# Design review: a minibinder for a Thermofilum AbiEii/AbiGii nucleotidyl transferase

The starting design is a 68-residue, three-helix minibinder modelled against a Thermofilum nucleotidyl transferase of the AbiEii/AbiGii toxin family. All structures and binding outcomes here are computed, and none has been measured.

Target sequence: MLKPISVRLDEPLYGIPIVYLWGLDLKEALAEKLRAFYVRKSPRDLYDAWFLIHRGISIDLGLLEAKLQFYNLSFSTEEFFSAVTQIEDSWRAEMEPLIIGSLPSISEVKNTFLQVLGK

Starting binder sequence: SSEMIFRYFDKVKIGLRKGIAAEPDPQKKQLLQNALSSLESAKTEKDLRKADRKNSAAIDFVIEQYGQ

Computed backbone of the complex, before any changes:
């Protein structure tokens, strides 16, 4: 099973995973997954963010904006959902091999973000 | 352990110096410099944790750009 909370876990600096040092900070992980999705539009990052939200983690928009600043971006709800639309046709094909158990439909994922981002 | 944590952030500081050298935007360069200064002044694991939390956007950026 691919773990949805691996932003700092999967990118260890010099072989030492950050989770080993601090334990897992789920608000940081959610913000980093959203930043990564916003920048590179990978379905895996969207899935990981969705999973964290379903585990009760809330989005820290201030932290997300601070991360996006380094990429010369600001957060727009409209641009976020445009990015979701861009990956809709590839969602099942890219995600199904990576997930053990059931994969939520892209509609379920979109509805989750409509609720938490104020729609 | 504390030694592992300090060794990890020694490597993060290397990435920050690379990021500072490469960054043309004065505001982002200052944020990277602030992160580096915070890590350089840290004497305990608690200091490192506080510095990492306070500067997480800058630190995560350089890990992505210059990490393995």
């Amino acid at each position: 099973m691919l773990k949805p909370i691996s932003v700092r876990l999967d990118e260890p600096l010099y072989g030492i995973p950050i989770v080993y040092l601090w334990g897992l900070d789920l608000k940081e992980a959610l913000a980093e997954k959203l930043r990564a999705f916003y920048v590179r539009k990978s379905p895996r990052d969207l899935y990981d963010a969705w999973f964290l939200i379903h585990r009760g983690i809330s989005i820290d928009l201030g932290l997300l904006e601070a991360k996006l600043q380094f990429y010369n971006l600001s957060f727009s709800t409209e641009e976020f959902f445009s990015a979701v639309t861009q990956i809709e046709d590839s969602w099942r094909a890219e995600m199904e091999p990576l997930i053990i158990g059931s994969l939520p439909s892209i509609s379920e994922v979109k509805n989750t973000f409509l609720q938490v981002l104020g729609k | 352990s504390s030694e592992m944590i300090f060794r990890y952030f020694d490597k993060v500081k290397i990435g920050l110096r690379k990021g500072i050298a490469a960054e043309p935007d004065p505001q982002k360069k200052q944020l990277l410099q602030n992160a580096l200064s915070s890590l350089e002044s840290a004497k305990t694991e608690k200091d490192l944790r506080k510095a990492d939390r306070k500067n997480s956007a800058a630190i995560d950026f350089v890990i992505e750009q210059y990490g393995q």

The binder's first helix lies against target Tyr14, Ile18, Leu21 and Trp22. Its second reaches target Gln69, Phe70 and Asn72. Its third runs from target Trp22 past a charged patch, including Glu28, Glu32, Arg35 and Lys67, to Phe70 and Tyr71. Each variant is made from the current lead, initially this design, and compared with it. All mutations are in the binder.

## p.Leu32Lys

Binder Leu32, in the second helix, rests against target Phe70. With lysine here, predicted binding is far weaker. No reliable pose emerges, possibly because a positive charge is poorly accommodated beside the ring.

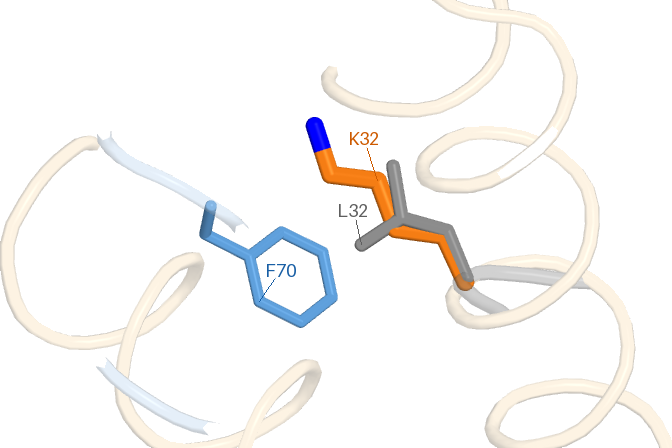
p.Leu32Lys is overlaid on the earlier pose beside target Phe70, with the old side chain gray, the new one orange and target residues blue. The close-ups each come from a single predicted structure, whose polar contacts are dashed; only those that persist from model to model count as bonds in the text.

## p.Tyr8Phe, p.Phe61Tyr and p.Glu64Asp

Binder Tyr8 touches target Ile18, Phe61 lies against target Phe70 and Tyr71, and Glu64 pairs with target Arg35 near Glu32. The variant ranks about the same. Tyr61 keeps the aromatic contacts, while Asp64 holds Arg35 and hydrogen-bonds to Tyr71, so similar chemistry probably does similar work. Binder Phe8 only grazes target Arg8, and binder Arg53 loses its salt bridge to target Asp25.

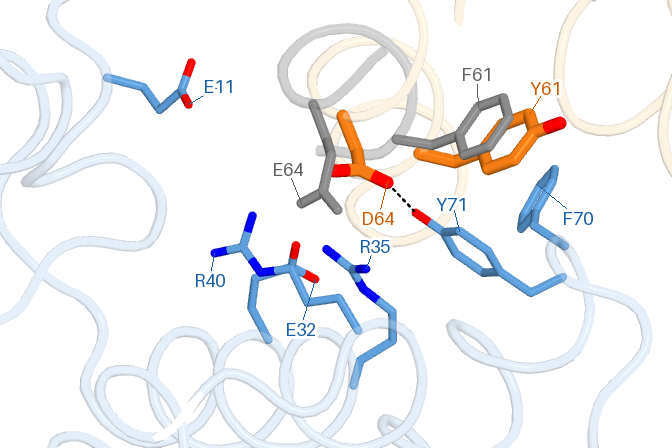
p.Glu64Asp and p.Phe61Tyr appear with target Glu32, Arg35, Phe70 and Tyr71.

## p.Glu64Leu

Binder Glu64, in the third helix, forms a salt bridge with target Arg35. Leucine is predicted to diminish binding sharply. The placement becomes uncertain, plausibly because a hydrocarbon offers the surrounding charged groups no partner.

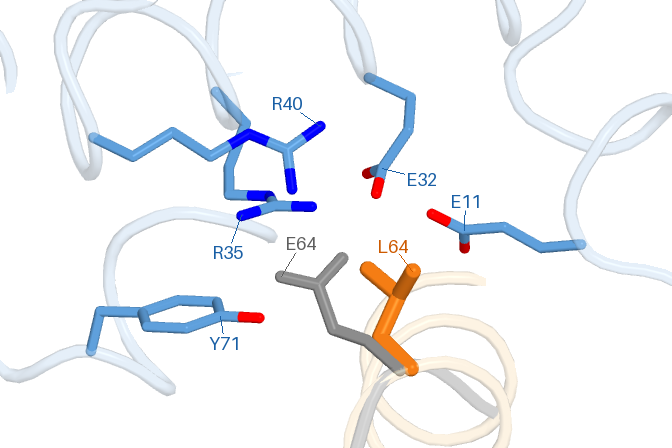
p.Glu64Leu is overlaid on the earlier pose near target Glu32, Arg35 and Arg40.

## p.Asp52Asn

Binder Asp52, in the third helix, pairs with target Arg8 and touches Trp22. The neutral amide ranks better, making this the current lead. Asn52 has no persistent target contact, and the pose shifts: binder Arg49 gains a hydrogen bond to the target Tyr20 backbone, binder Phe9 and Arg49 stop leaning on target Trp22, and binder Asp60 leaves target Arg8. These contacts do not readily explain the gain.

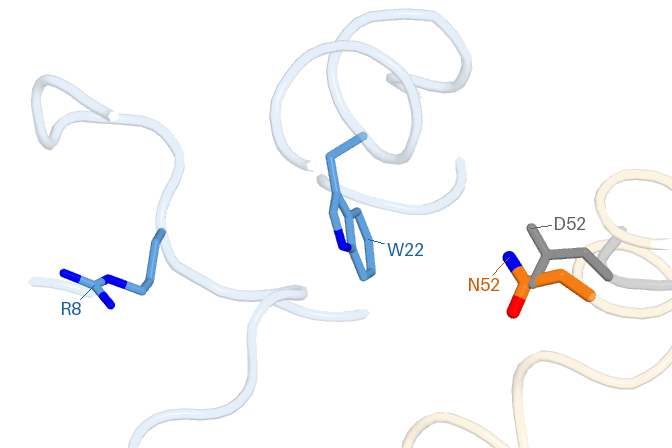
p.Asp52Asn is shown with target Arg8 and Trp22.

## p.Lys28Ile, p.Ser56Pro and p.Phe61Trp

Binder Lys28 hydrogen-bonds to target Asn72 and the Gln69 backbone while touching Phe70. Binder Ser56 bonds to target Glu28, and Phe61 meets target Phe70 and Tyr71. The combination badly underperforms in silico, yielding no dependable pose. Lost hydrogen bonds, a proline-strained helix or an oversized ring could each contribute.

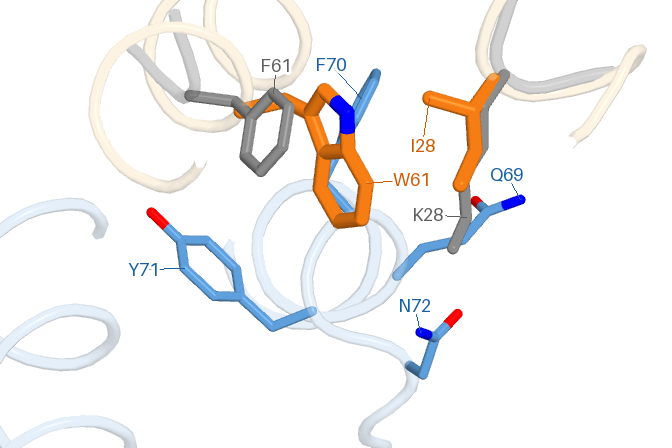
p.Lys28Ile and p.Phe61Trp are overlaid on the earlier pose beside target Gln69, Phe70, Tyr71 and Asn72.

## p.Lys28Phe, p.Phe61Ser and p.Gln68Glu

Binder Lys28 and Phe61 both touch target Phe70, while the terminal Gln68 has no lasting contact. This variant ranks far worse. Its position cannot be modelled with confidence; losing the lysine's hydrogen bonds or the ring at 61 may be responsible, but the effects are not separated.

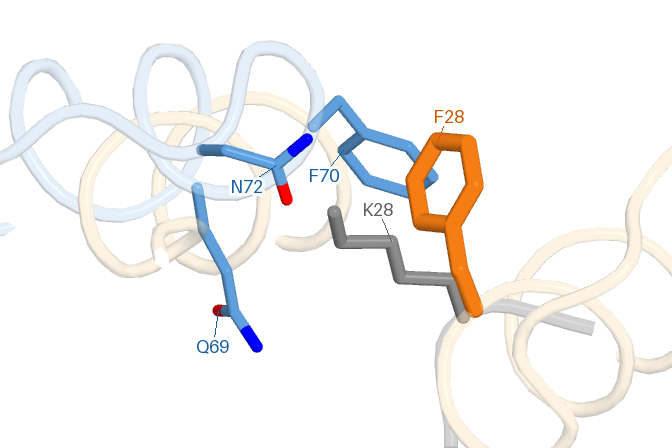
p.Lys28Phe is overlaid on the earlier pose with target Gln69, Phe70 and Asn72.

## p.Ile63Leu

In the current lead, binder Ile63 touches target Pro4 from the third helix. The swap is predicted to be harmless, though not helpful. Leu63 loses that contact, suggesting it contributes little.

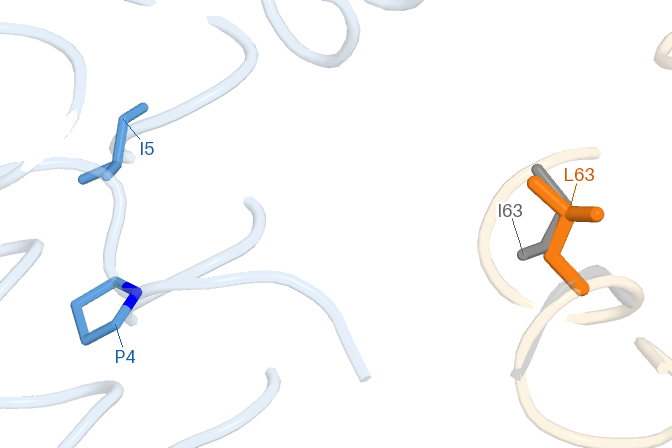
p.Ile63Leu appears near target Pro4 and Ile5.

## p.Asp60Glu

Binder Asp60, in the third helix, pairs with target Lys67 but sits close to the acidic Glu28 and Glu32. Predicted binding is much weaker with glutamate. The contacts are unchanged and so leave the drop unexplained, although a longer acid might aggravate crowding and repulsion.

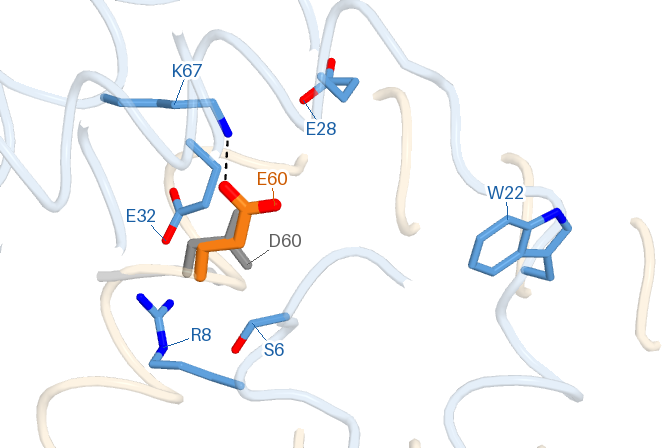
p.Asp60Glu is shown among target Glu28, Glu32 and Lys67.

## p.Lys28Glu, p.Asp60Val and p.Glu64Val

Binder Lys28 bonds to target Gln69 and Asn72, Asp60 pairs with target Lys67, and Glu64 now bridges target Arg35 and Arg40. Together the mutations are predicted to be very harmful. No convincing pose is found, perhaps because all those polar interactions are removed at once.

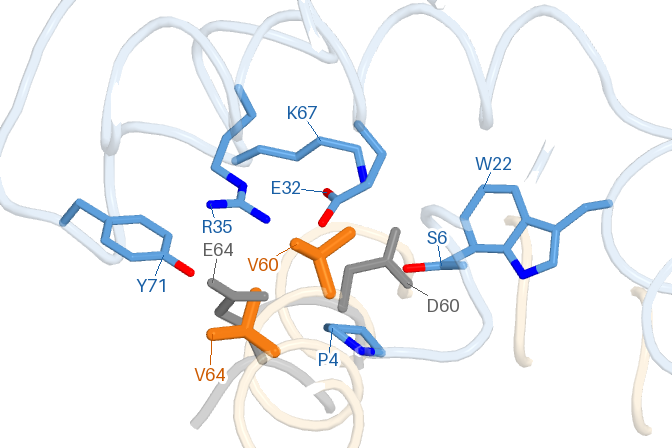
p.Asp60Val and p.Glu64Val are overlaid on the earlier pose near target Glu32, Arg35, Lys67 and Tyr71.

## p.Leu32Gln

Binder Leu32 still contacts target Phe70. Glutamine leaves predicted binding essentially unchanged. Gln32 also lies against the ring, while binder Arg49 trades its bond to target Tyr20 for contact with Leu24. Lysine's earlier penalty may therefore reflect its charge more than the loss of leucine.

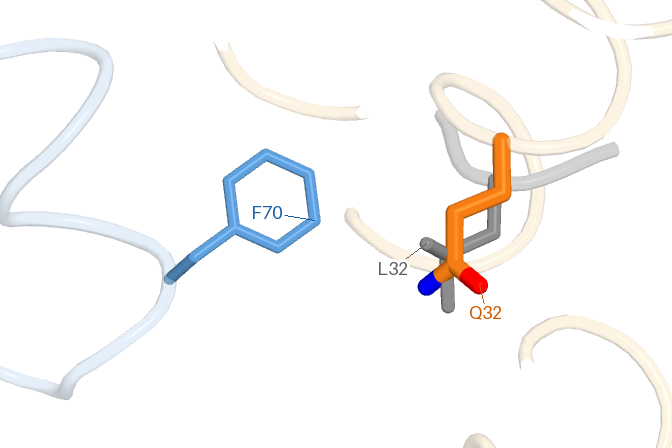
p.Leu32Gln sits beside target Phe70.

## p.Asp60Ser

Binder Asp60 faces target Glu28, Glu32 and Lys67. The serine variant outperforms the current lead in silico and replaces it, retaining Asn52. Ser60 hydrogen-bonds to Glu32 and Lys67; the pose shifts, and binder Arg49 releases the target Tyr20 backbone. A small hydroxyl probably suits this site because it can partner either charge without repelling the glutamates.

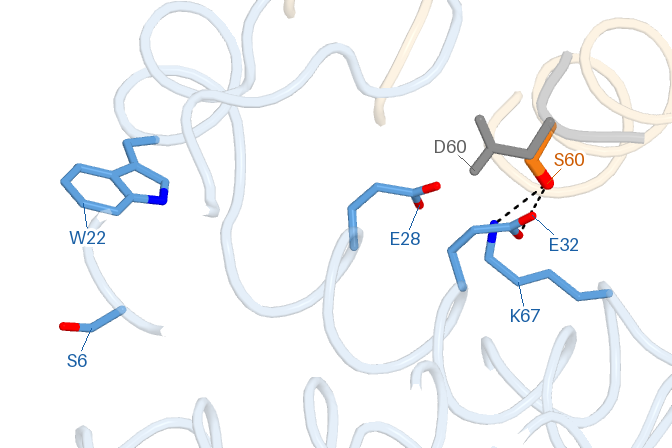
p.Asp60Ser is shown with target Glu28, Glu32 and Lys67.

## p.Lys46Glu

Binder Lys46, in the third helix, has no regular target partner. Reversing its charge ranks about the same. Glu46 also stays clear of the target, which likely explains the tolerance.

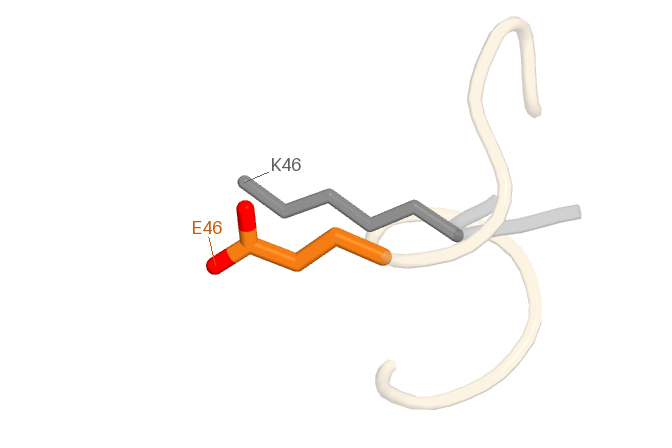
p.Lys46Glu is shown with no target residue close enough to draw.

## p.Glu64Asn

Binder Glu64 pairs with target Arg35 and Arg40, close to Glu32. Asparagine is predicted to be neutral for binding. Asn64 exchanges the salt bridges for hydrogen bonds to target Glu32 and Tyr71. Given the leucine result, polarity seems to matter more here than charge.

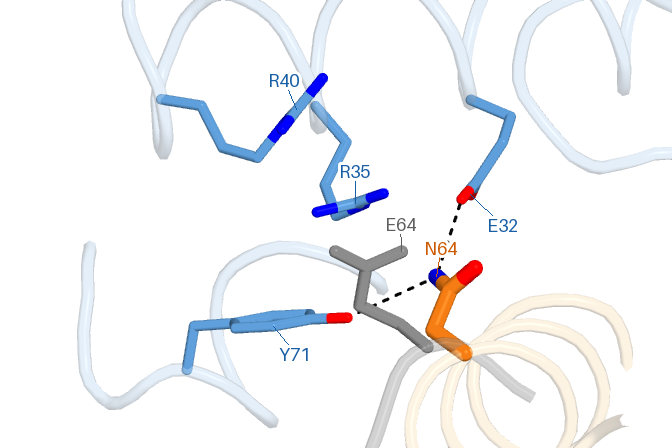
p.Glu64Asn appears among target Glu32, Arg35, Arg40 and Tyr71.

## p.Met4Phe, p.Tyr8Met and p.Phe61Met

Binder Met4 touches target Tyr20, Tyr8 now lacks a stable contact, and Phe61 meets target Phe70 and Tyr71. Predicted binding falls steeply. In a shifted pose, Phe4 and Met61 keep their partners, and Met8 reaches target Pro17, Tyr20 and Leu21. The contacts do not account for the loss; a flexible methionine may replace the ring at 61 poorly, but that mutation is not isolated.

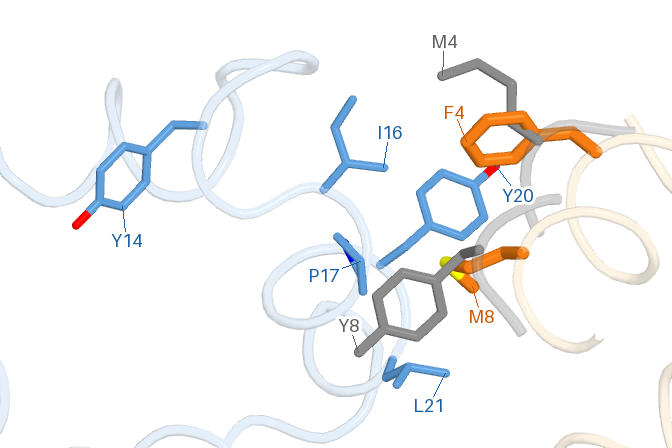
p.Tyr8Met and p.Met4Phe are shown near target Pro17, Tyr20 and Leu21.

## p.Arg53His

Binder Arg53, in the third helix, now only brushes target Asp25. Histidine makes no clear difference to the ranking. Its contact is equally faint, so there was probably little to lose.

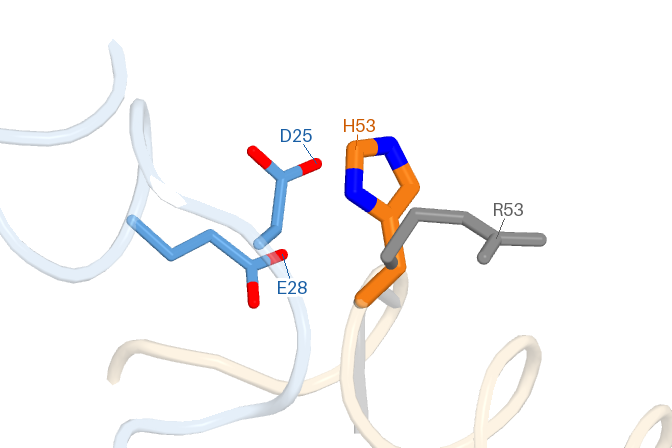
p.Arg53His appears with target Asp25 and Glu28.

## p.Phe6Lys, p.Ala57Pro and p.Glu64Asp

Binder Phe6 has no persistent target contact, Ala57 nestles against target Ala66, Lys67 and Phe70, and Glu64 bridges target Arg35 and Arg40. The combination is predicted to boost binding and becomes the current lead. Pro57 extends the packing to target Leu63, Asp64 keeps its salt bridges and bonds to target Tyr71, and Lys6 remains unengaged. Proline may fill the hollow better and aspartate may fit more neatly, but no single mutation can be credited.

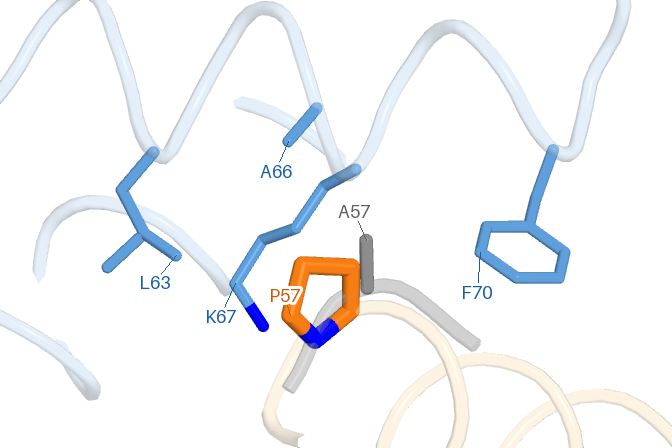
p.Ala57Pro is shown against target Leu63, Ala66, Lys67 and Phe70.

## p.Lys50Glu

Binder Lys50, in the third helix, does not consistently touch the target. Predicted binding holds level with glutamate, probably because Glu50 is likewise unengaged. Elsewhere, binder Arg49 bonds to the target Leu21 backbone and binder Ile63 meets target Tyr14, without evident benefit.

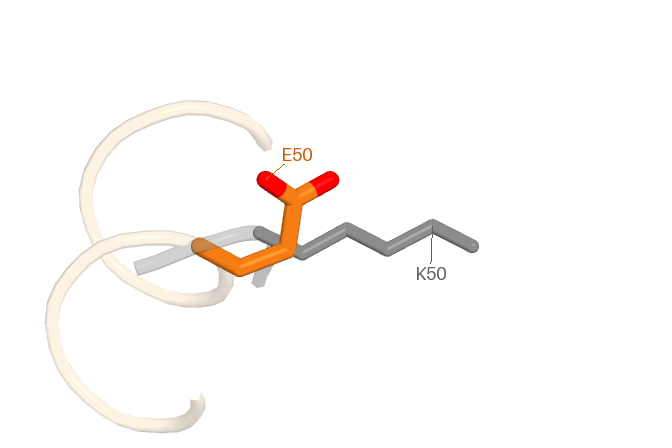
p.Lys50Glu is drawn without target residues, as none is near enough.

## p.Gly15Tyr

Binder Gly15, in the first helix, makes no sustained target contact. The tyrosine variant ranks alongside the current lead, which stays. The pose moves, but Tyr15 finds no partner, so its bulk apparently adds nothing to the interface.

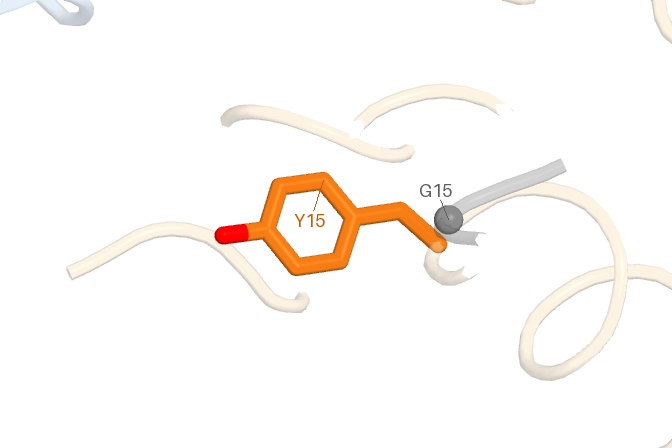
p.Gly15Tyr is shown with no target residue in drawing range.

## The final design

The best design carries p.Phe6Lys, p.Asp52Asn, p.Ala57Pro, p.Asp60Ser and p.Glu64Asp. It ranks far better than the start, and its interface is predicted with confidence.

Final binder sequence: SSEMIKRYFDKVKIGLRKGIAAEPDPQKKQLLQNALSSLESAKTEKDLRKANRKNSPAISFVIDQYGQ

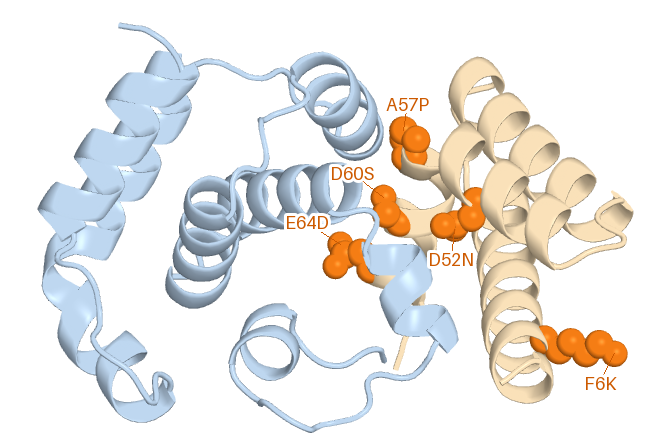
The final complex shows the target in pale blue, the binder in pale orange and side chains differing from the start as orange spheres.

## What the predictions favor

The modelled interface centers on target Phe70, surrounded by binder Lys28, Leu31, Leu32, Pro57, Ala58 and Phe61. The predictions favor an uncharged side chain at 32, leucine or glutamine, and a compact one at 57. Retaining Lys28 and a phenylalanine or tyrosine at 61 is prudent, though both positions were changed only in combinations.

Along the target's charged patch, the predictions favor polar partners. Binder Ser56 bonds to target Glu28 and Lys67, and a small, neutral serine at 60 serves target Glu32 and Lys67. Position 64 accepts glutamate or aspartate facing target Arg35 and Arg40, or a hydrogen-bonding asparagine. At 52, asparagine is preferred to aspartate for reasons that remain unclear.

The predictions argue against lysine at 32, an acid at 60, especially glutamate, and a hydrophobic residue at 64. Binder positions 15, 46, 50, 53 and 63 tolerate the mutations tried but show no predicted gain.